# Designing a minibinder for an MpsC domain protein

The target is the Na+-translocating membrane potential-generating system MpsC domain-containing protein from Cyanophyceae, or possibly one domain of it.

Target sequence: MEEKIPTNCTQLEAILAQQIQALYFNQLGHLPEKVVCNVSDQNLTVIVEHPTTPPERILIENRKNDLAQEVSWNLYKAIEPQLKQLIEQVLKVPVVDMLGSSNTDSDRTSIIVVLAAKPV

Starting minibinder: DVEIFNDELDLSEALPGEKAKVTAFIERLGKGDYIFIFLVKFEGKISWAAIEYKNGKVKMQSDFKPSKKLKKVFEKQLKKLFKKLLKYVEKKNQ

Predicted starting complex, target first:
Amino acid sequence: MEEKIPTNCTQLEAILAQQIQALYFNQLGHLPEKVVCNVSDQNLTVIVEHPTTPPERILIENRKNDLAQEVSWNLYKAIEPQLKQLIEQVLKVPVVDMLGSSNTDSDRTSIIVVLAAKPV
Amino acid sequence: DVEIFNDELDLSEALPGEKAKVTAFIERLGKGDYIFIFLVKFEGKISWAAIEYKNGKVKMQSDFKPSKKLKKVFEKQLKKLFKKLLKYVEKKNQ
Repeated sequence: MEEKIPTNCTQLEAILAQQIQALYFNQLGHLPEKVVCNVSDQNLTVIVEHPTTPPERILIENRKNDLAQEVSWNLYKAIEPQLKQLIEQVLKVPVVDMLGSSNTDSDRTSIIVVLAAKPV
Repeated sequence: DVEIFNDELDLSEALPGEKAKVTAFIERLGKGDYIFIFLVKFEGKISWAAIEYKNGKVKMQSDFKPSKKLKKVFEKQLKKLFKKLLKYVEKKNQ
């Protein structure tokens, strides 16, 4: 078993998490509570905690949870191109595939990213 | 029953030739009552508005991220789109 070694990956994960949080604020005017990024081999996992925006909250308060979920999906899709671009800029490798899932019940967005190469 | 519409807001009064992309989400709350959510994309930012239409009364909440000068045009054009879509959904649900 290999010893865990501090690397540029740990620094890149922190930089990326900070910049994704800023992206949400700049695009949506809403700051998620926390963003966590983990890179393993050619995969990136992004967890966005508390991404729920005021329009989604309004719908949830009106017991329109299915509509809130639809709005959440549309918000993610609207951000997705800029998110892909940001990931590529920070990690210096192309993104091959991205799969995001938002869950308004848990107030979390989970994103799995497949990279073309192992980031340095 | 949720309906989704894609349209544009004409910003020409403030920015000649400019348009913002809008997605509207409409759901019926009860007979003749509706909630509208608008997501408005312009210059890489997403603004929102929520309009509750209940008992013939309009209650609007919004957060428009363009400059103060643009906010008035966004509101005006959004209200035009709202009236257009309200007529459509009311006719459909007769």

All structures here are predicted, and every effect on binding is computed from them rather than measured.

## Around target Lys64 and Asn26

The E27W mutant is predicted to lose much of its affinity for the target. Binder Glu27, on strand 2, rests against target Lys64 and Leu67, but with tryptophan there the binder has no reliable placement. A bulky, neutral ring probably suits the neighborhood of a lysine less well than a flexible acid does.

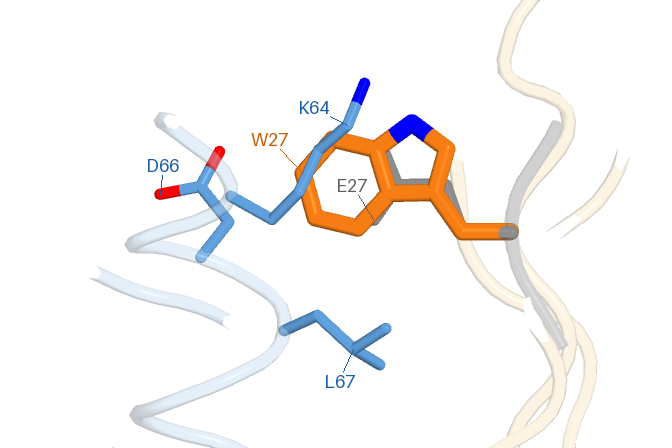
E27W beside target Lys64, Asp66 and Leu67, with the old side chain in gray, the new one in orange and the target's residues in blue. Only one of the repeated predictions is pictured each time, with dashes for its possible hydrogen bonds; the text goes by what most predictions agree on, which may be fewer bonds.

Swapping in K41L+K45R is expected to leave a weaker binder. Binder Lys41, on strand 3, only grazes target Ala78 and Gln82, and leucine finds no lasting contact. On strand 4, binder Lys45 hydrogen-bonds to the backbone of target Asn26, whereas arginine keeps the charge but merely brushes that region. The lost bond is a plausible cause, though either replacement could contribute.

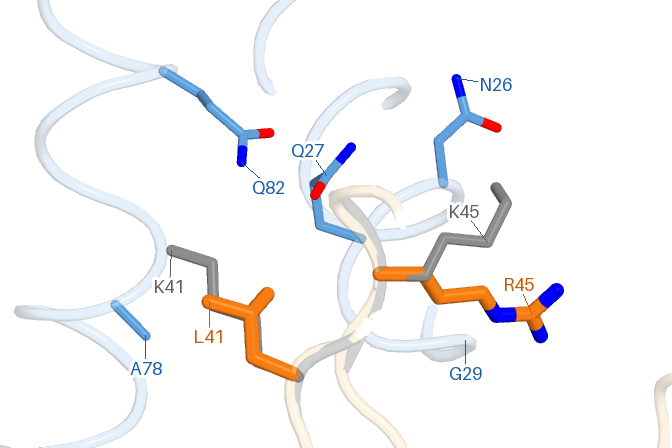
K41L+K45R with target Asn26, Gln27, Gly29, Ala78 and Gln82.

## The face of the target's helices

The I37A replacement severely compromises predicted affinity. Binder Ile37 reaches from strand 3 to target Pro55, Leu59 and Val71, and the alanine mutant cannot be docked with confidence. A methyl group is presumably too short to fill this nonpolar patch.

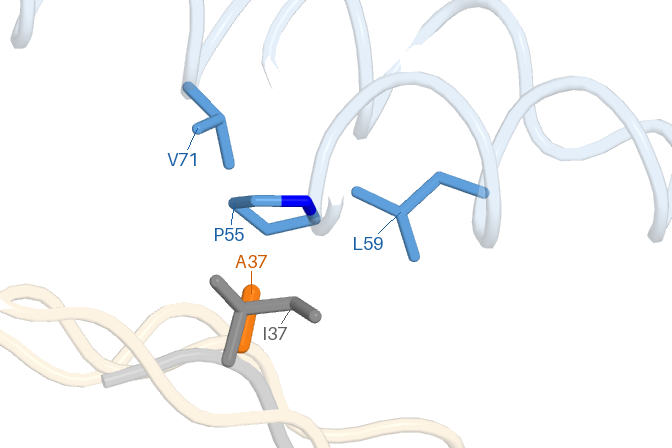
I37A with target Pro55, Leu59 and Val71.

Introduced into this binder, L39M+E52Y greatly impairs modelled binding. Binder Leu39, on strand 3, lies against target Val71 and Leu75, while binder Glu52, on strand 4, hardly reaches target Asn62. The mutant's position on the target is uncertain, so its contacts cannot show whether the more flexible methionine or the bulkier tyrosine is responsible.

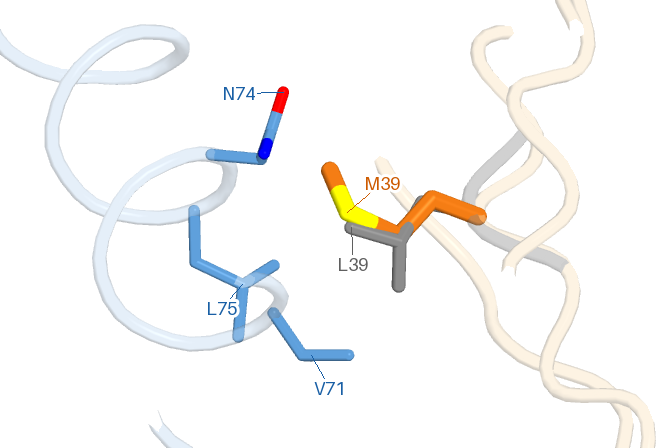
L39M with target Val71, Asn74 and Leu75.

With F25Y+K65R, binding rises sharply in the model. On strand 2, binder Phe25 lies across target Leu67, Glu70, Val71 and Asn74. Tyrosine keeps most of that packing and adds a hydrogen bond to Asn74. In a binder loop, Lys65 hydrogen-bonds to the backbone of target Leu28, whereas arginine bonds to the backbone of target Phe25, Asn26 and Gln27 while still touching Leu28 and Gly29. Its guanidinium group is well suited to engaging neighboring carbonyls.

Elsewhere, binder Ala50 and Gln61 meet target Ile58, and binder Glu52 bonds to target Asn62. This mutant alone cannot divide the credit, and both replacements are carried forward in what is now the best design so far.

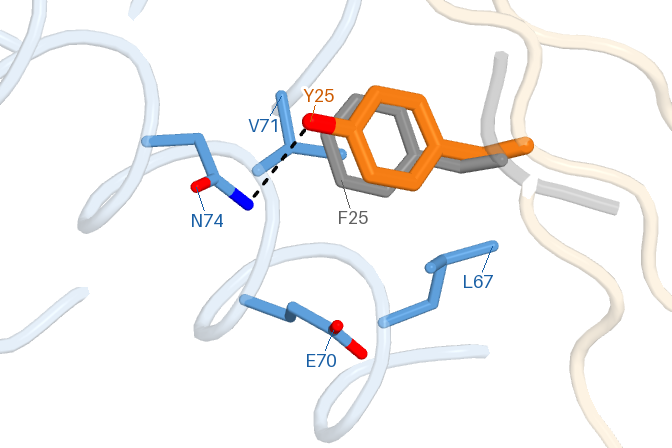
F25Y with target Leu67, Glu70, Val71 and Asn74.

The L39P mutant is predicted to have far lower affinity than the best design so far. Binder Leu39 contacts target Leu75, but proline leaves no trustworthy complex. Proline lacks the backbone NH used in strand pairing, so it may disturb the sheet as well as remove nonpolar contact.

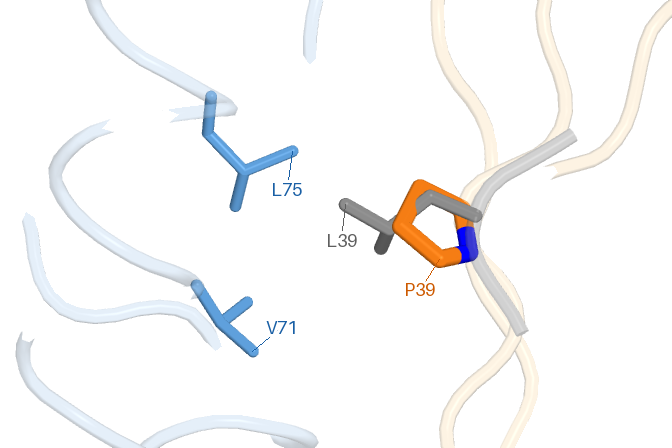
L39P with target Val71 and Leu75.

Swapping in A50Y should weaken the binder, according to the prediction. Binder Ala50, on strand 4, touches target Ile58, and tyrosine extends to Pro54 and Pro55 as well. Some contacts appear elsewhere, but binder Tyr25 loses its packing against target Val71 and Asn74, and binder Gly44 loses its backbone bond to target Gln27. The ring may shift the whole binder, so that more local contact makes a poorer overall fit.

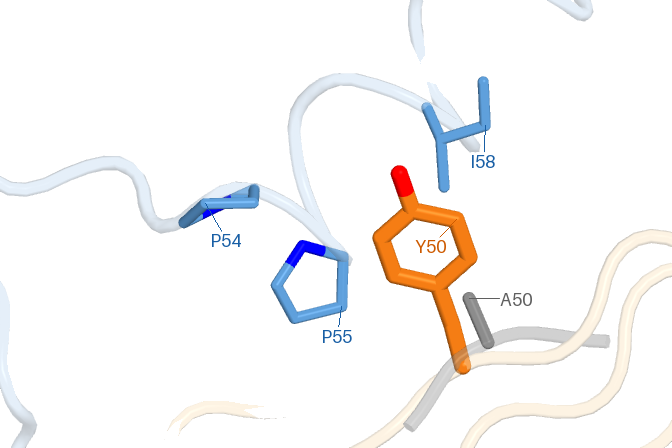
A50Y with target Pro54, Pro55 and Ile58.

The I35L+R65G pair cuts deeply into computed affinity. On strand 3, leucine keeps binder Ile35's contacts with target Leu59 and Asn62 and adds Ile58. Glycine, having no side chain, gives up binder Arg65's hold on the target's Phe25–Gly29 stretch, and binder Lys45 also loses its bond to target Asn26. Removing the arginine seems the likelier cause, although it is not tested alone.

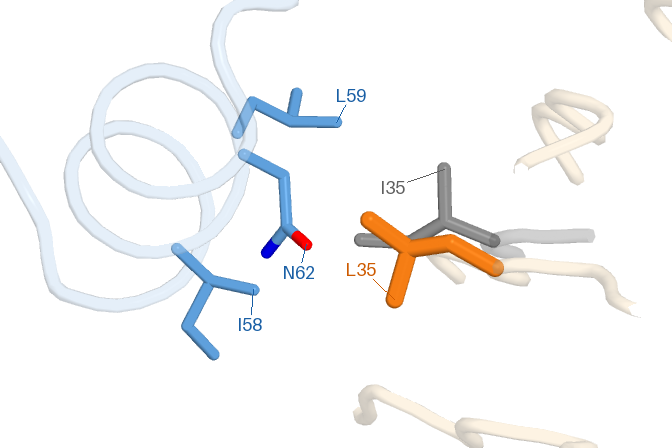
I35L with target Ile58, Leu59 and Asn62.

## The target's Phe25–Gly29 stretch

In this binder, K45E is predicted to impair binding greatly. Binder Lys45 donates a hydrogen bond to the backbone of target Asn26, while glutamate only skims Asn26 and Gln27. A carboxylate cannot donate to a carbonyl. Since arginine also misses this bond, lysine's particular reach may matter along with its charge.

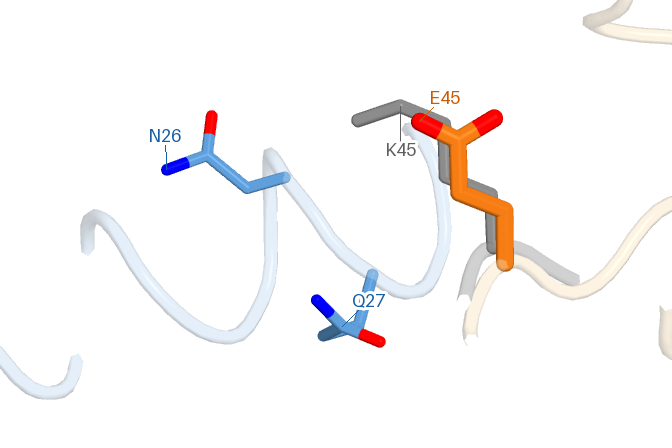
K45E with target Asn26 and Gln27.

With D63F, modelled binding rises. Binder Asp63, on strand 5, scarcely meets target Gly29, whereas phenylalanine lies across target Gln27, Leu28 and Gly29. The ring probably helps by covering surface that a short, charged side chain leaves unused.

Farther away, binder Glu27 forms a salt bridge with target Lys64, and binder Ile35 and Ile37 gain contact with target Ile58 and Val71, respectively. A few contacts go, including the backbone bond from binder Gly44 to target Gln27. D63F joins F25Y+K65R in the best design so far.

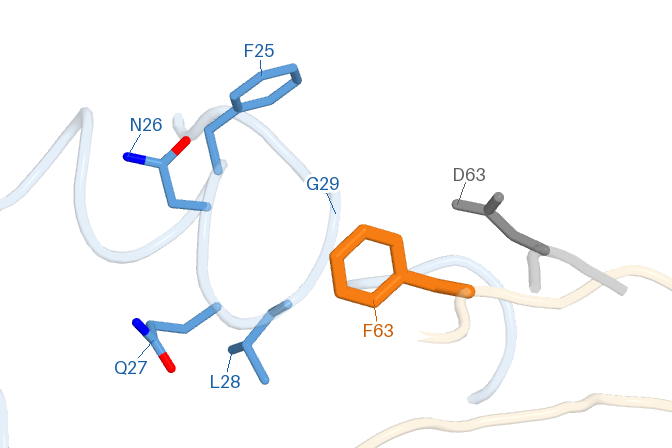
D63F with target Phe25, Asn26, Gln27, Leu28 and Gly29.

The F63S+R65K mutant is expected to lose affinity. Serine retains only a faint touch on the target surface that binder Phe63 covers. Binder Arg65, which in this design bonds to target Gln27 and the backbone of Asn26, gives way to a lysine bonded just to the backbone of target Phe25. Both replacements loosen the grip on the same stretch, and their effects cannot be separated.

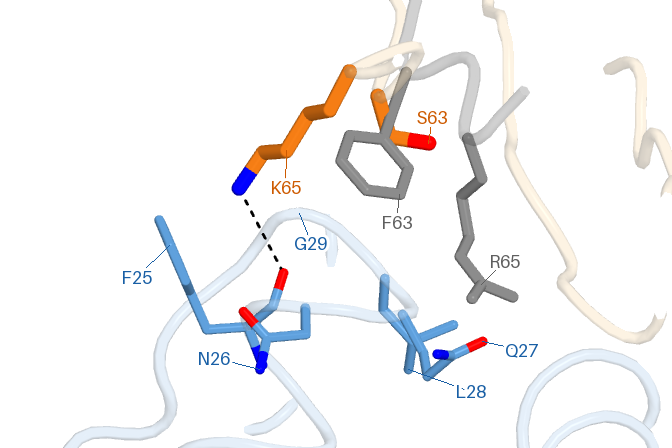
F63S+R65K with target Phe25, Asn26, Gln27, Leu28 and Gly29.

## Strand 2 and the target's Asn62–Asn74 region

Swapping in Y25F leaves a weaker binder in the prediction. Phenylalanine keeps binder Tyr25's contacts with target Leu67, Glu70 and Val71, but loses the hydrogen bond to Asn74. Because only the hydroxyl is removed, this reversal suggests that the tyrosine makes its own contribution to the earlier gain from F25Y+K65R.

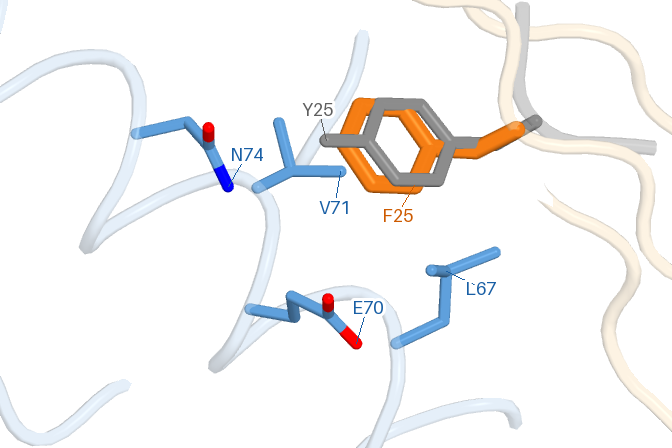
Y25F with target Leu67, Glu70, Val71 and Asn74.

The E27Y replacement badly compromises modelled affinity. Tyrosine still touches target Lys64 but cannot form binder Glu27's salt bridge. Binder Leu29 also leaves that lysine, and hydrogen bonds from binder Gly44 to target Gln82 and from binder Lys54 to target Asn62 disappear. As with tryptophan, both the missing charge and the added bulk may be at work.

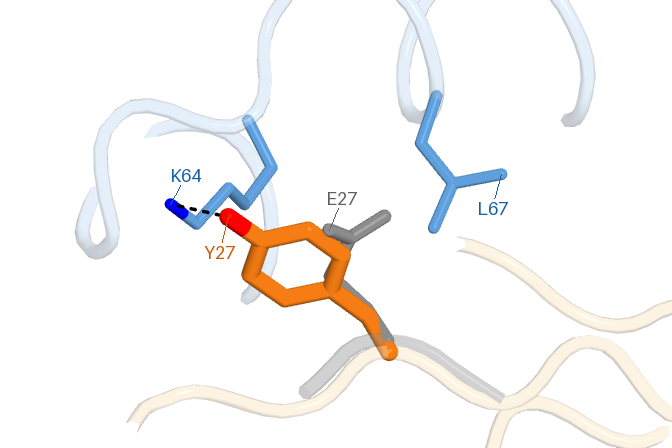
E27Y with target Lys64 and Leu67.

Introducing E27L+R65K impairs predicted binding. Leucine at binder position 27 contacts target Leu59 and Lys64 but forfeits the salt bridge. Lysine at binder position 65 keeps the bond to the backbone of target Asn26 and loses Gln27. Binder Tyr25 and Leu39 gain contacts while binder Leu29 and Ile35 shed some. The new contacts apparently do not repay the losses, though neither replacement can be singled out.

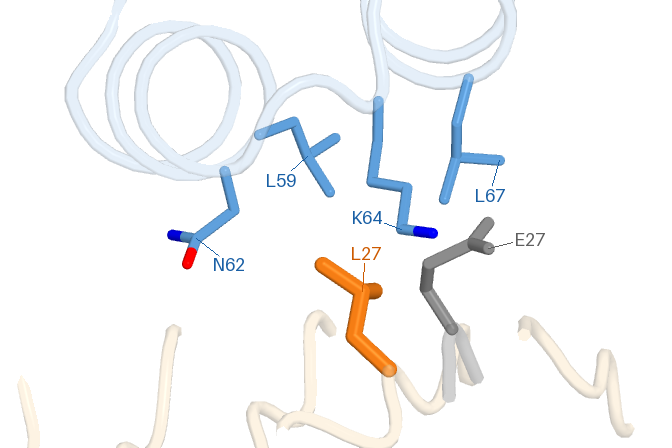
E27L with target Leu59, Asn62, Lys64 and Leu67.

With L29K+I46L, binding drops in the model. Binder Leu29, on strand 2, rests against target Asn62 and Lys64, and lysine gains a hydrogen bond to Asn62 but leaves Lys64, perhaps through charge repulsion. On strand 4, leucine keeps binder Ile46's contacts with target Leu75 and Ala78. Meanwhile, binder Lys54 loses its bond to target Asn62, and binder Arg65 its bond to the backbone of target Asn26. The new hydrogen bond may therefore simply displace an existing one.

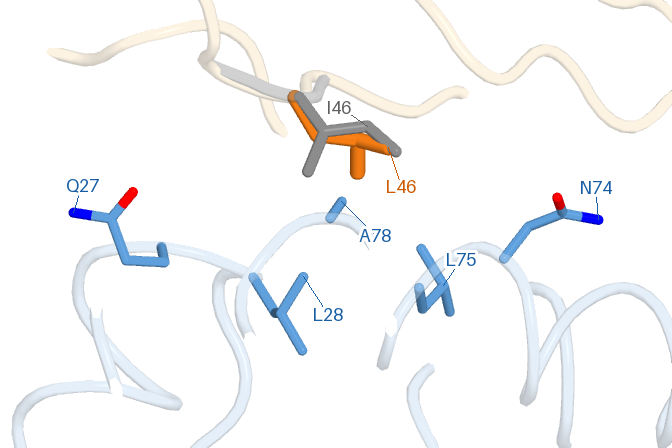
I46L with target Gln27, Leu28, Asn74, Leu75 and Ala78.

The E27R+K54Q mutant is predicted to suffer a large loss of affinity. Arginine at binder position 27 finds a salt bridge with target Asp66 and touches Leu67, but puts a positive charge beside Lys64, where glutamate offers a negative one. On strand 4, glutamine only brushes target Asn62, losing binder Lys54's hydrogen bond. Both may cost something, and the result fits a preference for an acid at position 27.

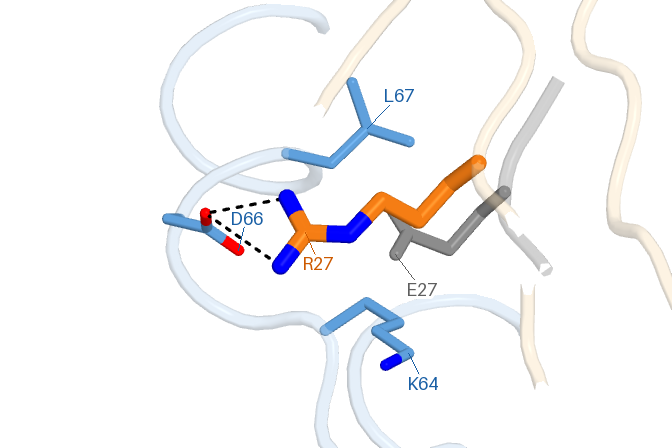
E27R with target Lys64, Asp66 and Leu67.

## Nonpolar patches at target Pro55 and Leu75

Swapping in I37V+Q61I is expected to weaken binding. Valine reaches the same target residues as binder Ile37: Pro55, Leu59 and Val71. On strand 5, isoleucine settles against target Pro54 and Ile58, which binder Gln61 only grazes. These contacts do not explain the loss, though valine, like alanine, may fill the patch less completely.

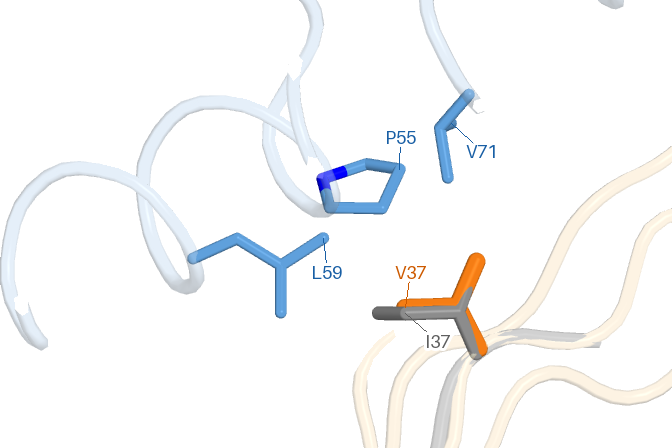
I37V with target Pro55, Leu59 and Val71.

The L29F+I46V pair lowers computed affinity. Phenylalanine makes only slight contact with target Asn62 and Lys64, where binder Leu29 fits closely, and binder Lys54 again loses its bond to Asn62. Valine preserves binder Ile46's contacts with target Leu75 and Ala78. The visible losses cluster around Asn62, but the smaller valine could also contribute.

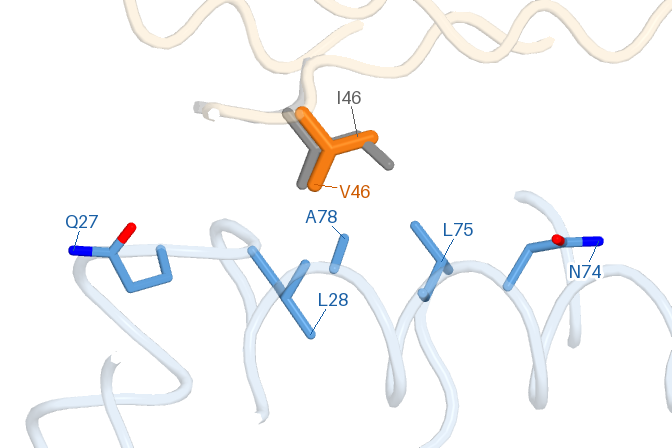
I46V with target Gln27, Leu28, Asn74, Leu75 and Ala78.

## The interface as a whole

The best design overall carries F25Y+D63F+K65R. It is predicted to bind far better than the starting minibinder, with a confidently modelled interface.

Final sequence: DVEIFNDELDLSEALPGEKAKVTAYIERLGKGDYIFIFLVKFEGKISWAAIEYKNGKVKMQSFFRPSKKLKKVFEKQLKKLFKKLLKYVEKKNQ

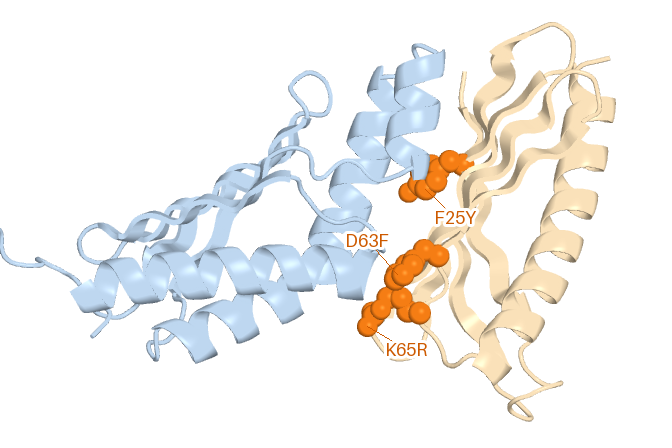
The whole final complex, with the target in pale blue, the binder in pale orange and the side chains that differ from the start as orange spheres.

The predictions favor a nonpolar center on the binder's sheet. Binder Ile37 covers target Pro55, Leu59 and Val71, flanked by binder Ile35, Leu39, Ile46 and Trp48, while small Ala50 suits the space beside target Pro55. Aromatic rings are favored at binder position 25, where tyrosine also bonds to target Asn74, and at 63, where phenylalanine covers target Gln27 to Gly29.

Around that center, the models prefer an acid at binder position 27 facing target Lys64, and lysine at 45. They also support keeping binder Arg65 by target Asn26 and Gln27, and binder Leu29 and Lys54 by target Asn62, although these are only ever changed alongside other residues.

The predictions argue against shrinking binder Ile37, putting proline at 39, crowding position 50 with a ring, placing an acid at 45, or bringing aromatic or positive side chains to 27. For this target, an added contact is favored only when the rest of the interface can accommodate it.